The target is the Mll9516 protein from Mesorhizobium: MTMLFLAFSMGPDRYLIDVHQIEEVLPYIDVKVLPGAPTGVLGLVSYNGIPIPLIDVTLLALGRPSERLLSTRIVVTRYPAHDGEQRLLGLIAERVTDTLERDPAEFAPFGLEPGTPPYLGPVASDGSEIIQWVKVEALLSEEIRTALLRQAAMGDQ

The starting design is a 94-residue minibinder: GFLEDFDREMAGVKRRIEELRRRAERSGPAEQERLREEGLRLVAELIRRFTARLAARERRAGEGQREELRTLLIILAARSSALNEYLNQALRFD

Predicted complex (target, then binder):
């Protein structure tokens, strides 16, 4: 009944990604960013010969780039695209330093108010801290998801 | 199992890093830099050894074991990040 999560930080707060959505965790300092990304995407990174979109979650949430720390990582995640295929999305995230086992029932709903970022999911407590589930599929806007599908099709041509 | 072995050896590496910190507190800048480099090598070697153990298991694994190995690699990456933060905190002198 418990699930495994990977924990990371955006500023002072801790966030969780479901490990089942994670393909791999890469060092940030070894990644080359390719030009040609759509507006709203930080760039493209080559993953096993396949270009994937790269989002900096600190930049998205706080408006500042992630710091180049040894604990800053690229978290390669899977998300369902509009065509029904599972596709890869790279996330630059700070302080990727823990995994946590938690029962999903421990989480309470979040984001009922207008203006809440769509990727912020349910919350729980971890000692004195709030931890929050991130909805990977909601990190990309509909416009960006469509543009990425268009770019992938053009690359195959 | 695998994670228990890693955590045990990580605790040993942390103890060696603490010894390096104590020596560095009594040392000049050149020796402090050498001790930082030694700490980096200890951490990198631990991570390399355990990554290699998972790679060897992957070569022998059937398709049913692939998910477990992926999960262990993810956990190892997070623990490695934490150990690097520990090293950086322990051997920062400026």
């Amino acid at each position: 009944m418990t699930m495994l999560f990977l924990a990371f930080s955006m500023g002072p707060d801790r966030y969780l990604i479901d490990v089942h959505q994670i393909e791999e965790v890469l060092p940030y300092i070894d990644v080359k960013v390719l030009p040609g990304a759509p507006t709203g995407v930080l760039g493209l990174v080559s993953y096993n010969g396949i270009p994937i979109p790269l989002i900096d979650v600190t930049l998205l949430a706080l408006g500042r780039p992630s710091e180049r720390l040894l604990s800053t990582r690229i978290v390669v995640t899977r998300y369902p695209a509009h065509d029904g295929e599972q596709r890869l999305l790279g996330l630059i995230a700070e302080r990727v330093t823990d995994t946590l086992e938690r029962d999903p029932a421990e989480f309470a709903p979040f984001g009922l108010e207008p203006g809440t970022p769509p990727y912020l999911g349910p919350v729980a407590s971890d000692g004195s801290e709030i931890i929050q589930w991130v909805k990977v599929e909601a990190l990309l806007s509909e416009e960006i998801r469509t543009a990425l599908l268009r770019q992938a099709a053009m690359g195959d041509q | 199992g695998f994670l228990e072995d890693f955590d045990r050896e990580m605790a040993g590496v942390k103890r060696r890093i603490e010894e390096l910190r104590r020596r560095a507190e009594r040392s000049g800048p050149a020796e402090q830099e050498r001790l930082r480099e030694e700490g980096l090598r200890l951490v990198a070697e631990l991570i390399r050894r355990f990554t290699a153990r998972l790679a060897a298991r992957e070569r022998r694994a059937g398709e049913g074991q692939r998910e477990e190995l992926r999960t262990l690699l993810i956990i190892l990456a997070a623990r490695s990040s934490a150990l690097n933060e520990y090293l950086n905190q322990a051997l920062r002198f400026d």

The site centres on target strand residues L4, E23 to V25, R73 and T97 to T99, with V19 in a helix and I22, L70, S71, R95 and V96 in loops. The binder lays its third helix across this surface. Every structure described here is computed, and every judgement of binding comes from a prediction rather than a measurement.

## Variant 1: E85T/N88R

If E85T/N88R is tested, it should come out far behind the starting design, which is the first baseline. On helix 3, binder E85 forms a salt bridge with target R95 and a hydrogen bond to S71, while binder N88 has no steady partner. The variant cannot be placed reliably on the target, and neither change can be blamed alone.

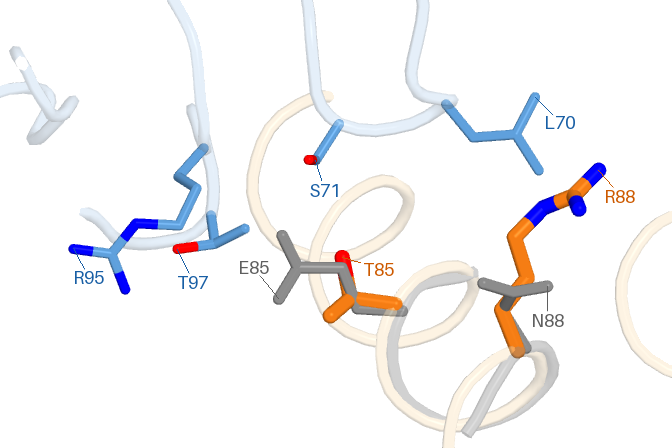
E85T/N88R near target L70, S71, R95 and T97, with old side chains gray, new ones orange and target residues blue. Here and below, any dashes link polar atoms that lie close in one sampled model; some don't hold up in repeat predictions, and the text doesn't count them.

## Variant 2: I75Q

After I75Q, the predicted affinity is lower. Both side chains reach from helix 3 to target L4 and T99, but a polar amide probably suits the leucine less well than isoleucine does.

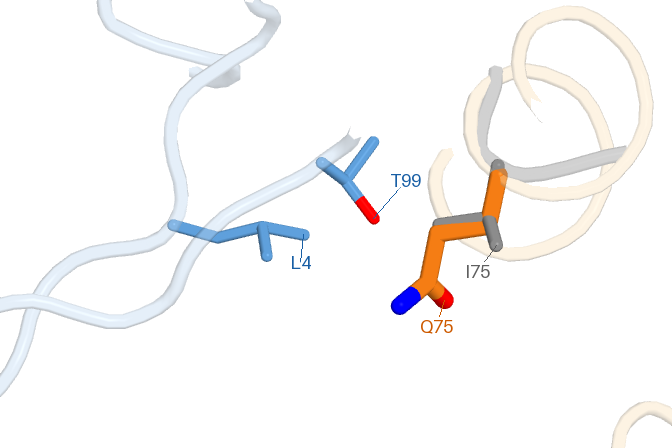
I75Q beside target L4 and T99.

## Variant 3: N88D

In the N88D variant, modelled recognition of the target is better, and this becomes the baseline. The change adds a negative charge late in helix 3. Neither residue touches the target consistently, so the contacts do not explain the gain.

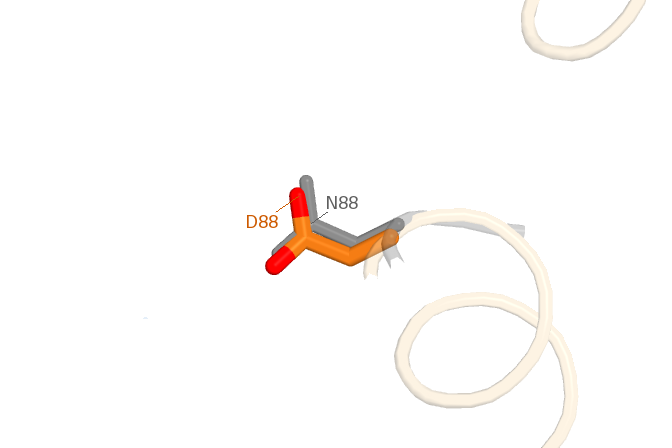
N88D, with no target residue close enough to draw.

## Variant 4: S81A

For S81A, the computed verdict on binding is favorable, and the change is carried forward. Alanine still rests against target S71 and T97 but gives up serine's hydrogen bonds to target R73 and the V96 backbone. Elsewhere, binder D88 reaches target L70, while binder A77 and E85 lose hydrogen bonds. The hydroxyl's bonds may not repay the cost of burying it in a tight space.

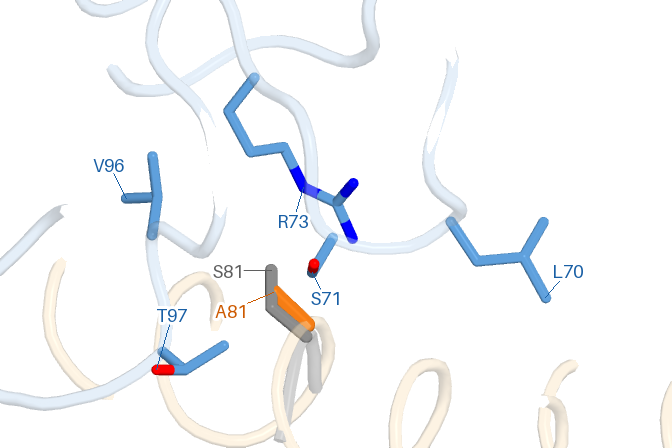
S81A among target S71, R73, V96 and T97.

## Variant 5: A77M/A82V

The predicted effect of A77M/A82V is unfavorable. Binder M77 keeps alanine's contact with target V25 and adds P27 and R73, while binder V82 stays against target T97. The added contacts bring no benefit, perhaps because one or both larger side chains disturb the seating of helix 3.

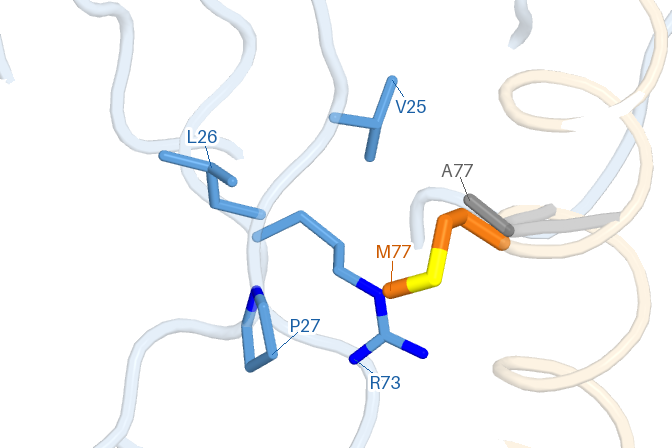
A77M beside target V25, P27 and R73.

## Variant 6: E85I

If tested, E85I is expected to fall far behind the baseline. Isoleucine still touches target S71 but cannot form the salt bridge with R95. Losing that charge pair is the likely cause, although binder I75 also parts from target T99, and binder D88 from target L70.

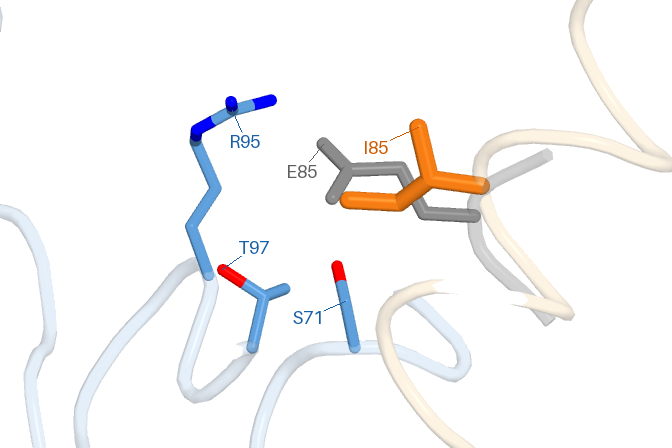
E85I near target S71, R95 and T97.

## Variant 7: R57L

After R57L, the computed affinity is about the same, and the baseline stands. This position lies on helix 2, where neither arginine nor leucine makes a lasting contact with the target.

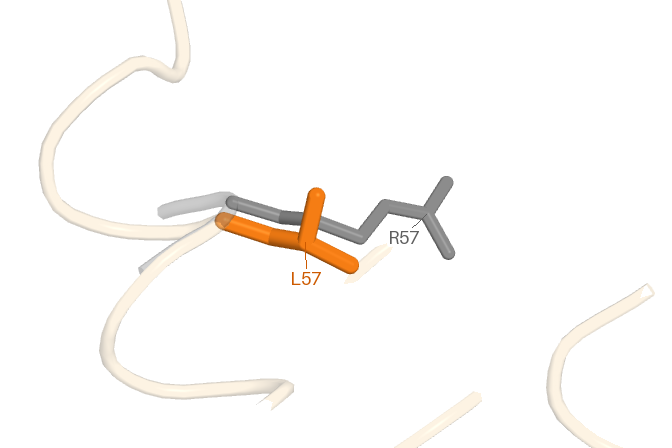
R57L, with no target residue near enough to show.

## Variant 8: A81Q/E85Q

In the A81Q/E85Q variant, predicted recognition is much poorer, with no dependable bound arrangement. One glutamine adds bulk where alanine meets target S71 and T97, and the other removes the charge facing target R95. Either could be responsible.

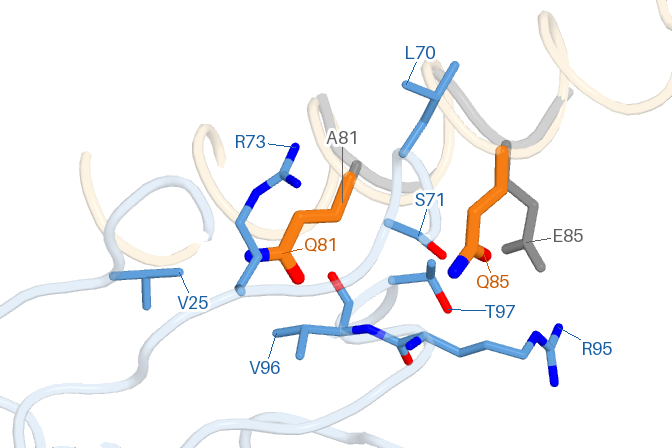
A81Q/E85Q laid onto the earlier design's pose, near target S71, R73, R95 and T97.

## Variant 9: A82V/N84F

For A82V/N84F, the modelled verdict is strongly unfavorable. Binder positions 82 and 84 keep their respective partners, target T97 and L70, although binder D88 loses touch with L70. The contacts do not account for so large a drop. A82V also appears in variant 5, but is never examined alone.

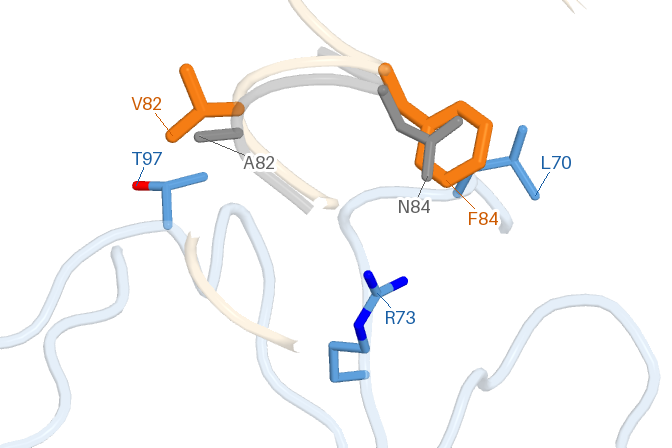
A82V/N84F beside target L70, R73 and T97.

## Variant 10: A81Y

The predicted effect of A81Y is highly unfavorable, and the binder finds no reliable position on the target. The space that holds a methyl group against target S71 and T97 probably cannot take an aromatic ring without disturbing the helix.

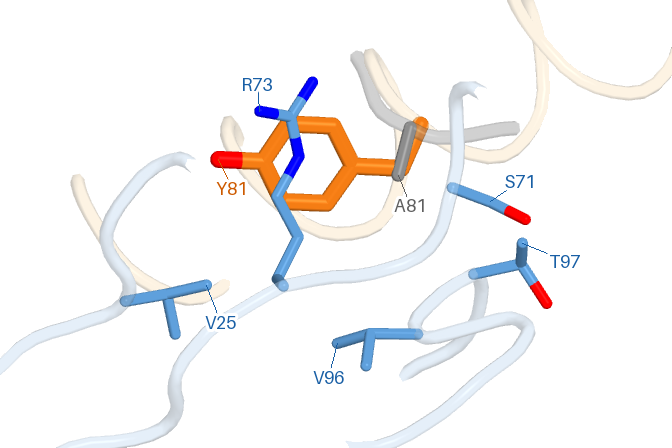
A81Y among target V25, S71, R73 and T97.

## Variant 11: I74F

If I74F is tested, it should trail the baseline by a wide margin. Binder I74 sits in the hydrophobic patch of target V19, I22 and V25, whereas phenylalanine yields no trustworthy complex. Since both are nonpolar, shape seems to matter here.

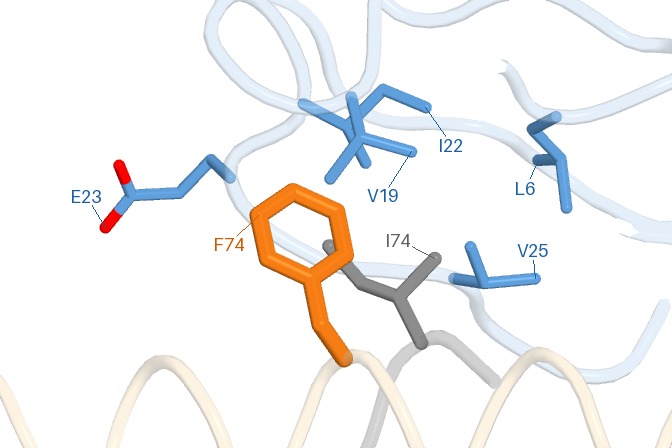
I74F at target V19, I22 and V25.

## Variant 12: L73R/N84E

After L73R/N84E, the predicted affinity is higher, and both changes join the baseline. Binder R73 replaces a leucine that has no steady contact and forms a salt bridge with target E24. Binder E84 stays against target L70 and adds a salt bridge with the target's own R73. Complementary charges plausibly explain the gain, though the share of each is unknown.

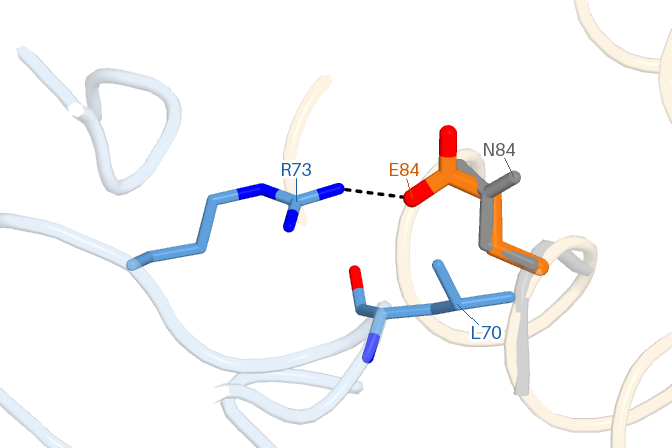
N84E beside target L70 and R73.

## Variant 13: A77L/A81Y

In the A77L/A81Y variant, computed recognition is far poorer. Binder L77 only grazes target V25, and binder Y81 trades alanine's contact with target S71 for V25 and R73. Despite a new hydrogen bond to target R73, the salt bridge to target E24 is lost and binder I74 leaves V25. This is consistent with crowding, as suspected for A81Y alone.

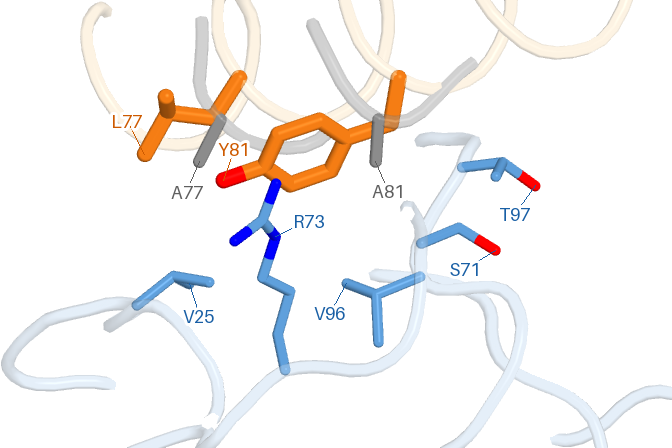
A77L/A81Y near target V25, S71 and R73.

## Variant 14: A78I

For A78I, the predicted verdict is neutral, and alanine is retained. Isoleucine extends the contact with target T97 and D98 to L6, V96 and T99, while binder I74 loses target V25. There appears to be room here, but gains and losses may cancel.

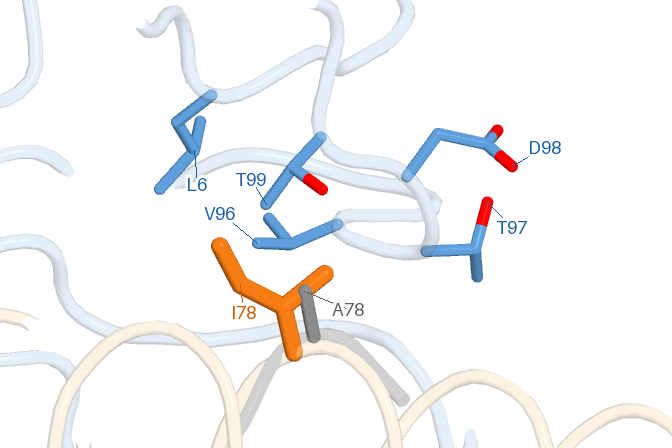
A78I against target L6 and V96 to T99.

## Variant 15: E84H

E84H has essentially no effect on modelled binding and is not kept. Histidine still lies against target L70 and replaces the salt bridge to target R73 with a hydrogen bond. The bridge from binder R73 to target E24 also lapses, which suggests that neither charge pair is indispensable.

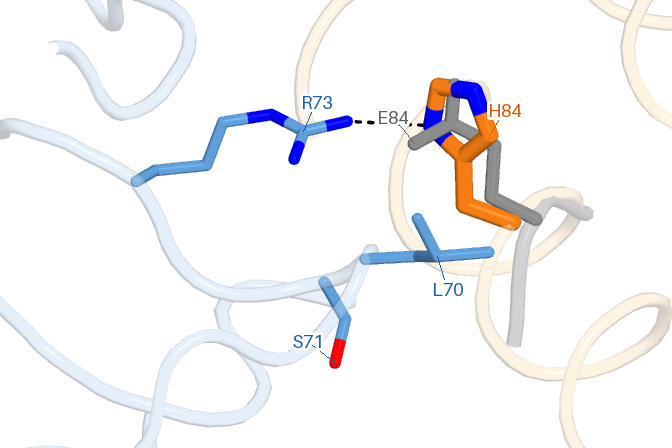
E84H near target L70, S71 and R73.

## Variant 16: I74W/S80I

If tested, I74W/S80I is expected to come out behind the baseline. Tryptophan keeps target V19, I22 and V25 and adds E23 and E24, while binder position 80 only brushes target R73 before and after. Binder R70 loses its hydrogen bond to the target V19 backbone, and binder R73 its bridge to target E24. The large ring may displace these arginines, although its effect is not isolated.

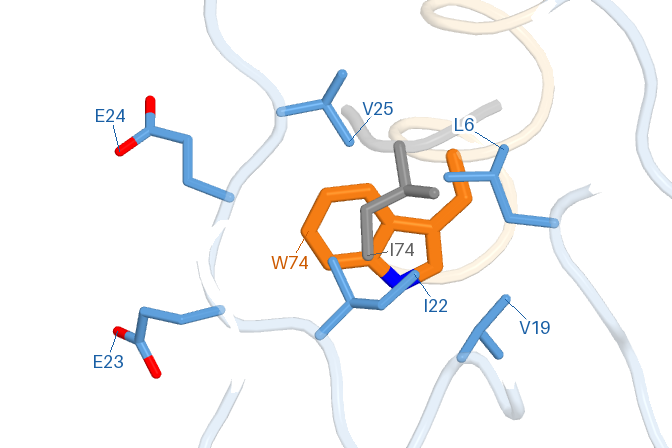
I74W among target V19 and I22 to V25.

## The final design

The best design is variant 12, which carries L73R/S81A/N84E/N88D and is predicted to bind far better than the start, with a confidently modelled interface.

Its sequence is: GFLEDFDREMAGVKRRIEELRRRAERSGPAEQERLREEGLRLVAELIRRFTARLAARERRAGEGQREELRTLRIILAARSAALEEYLDQALRFD

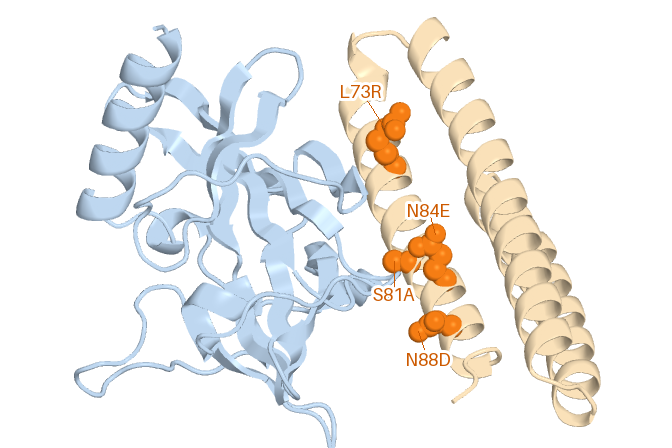
The final complex, with the target pale blue, the binder pale orange and side chains that differ from the start as orange spheres.

The predictions favor a helix with a compact nonpolar centre and charged flanks. Binder I74 suits target V19, I22 and V25, and binder I75 suits target L4 and T99. Alanines at binder positions 77, 78, 81 and 82 appear to let the helix lie close, and only position 78 is shown to accept something larger.

Around this centre, the models favor binder E85 opposite target R95, and retain binder R70 bonded to the target backbone at V19 and I22. They also prefer binder D88, and the pair of binder R73 and E84 facing target E24 and R73, with histidine an adequate substitute at 84. They disfavor bulk at binder position 81, aromatic rings at 74, glutamine at 75 and loss of the negative charge at 85. Enlarging a side chain to touch more of this target does not by itself improve predicted binding.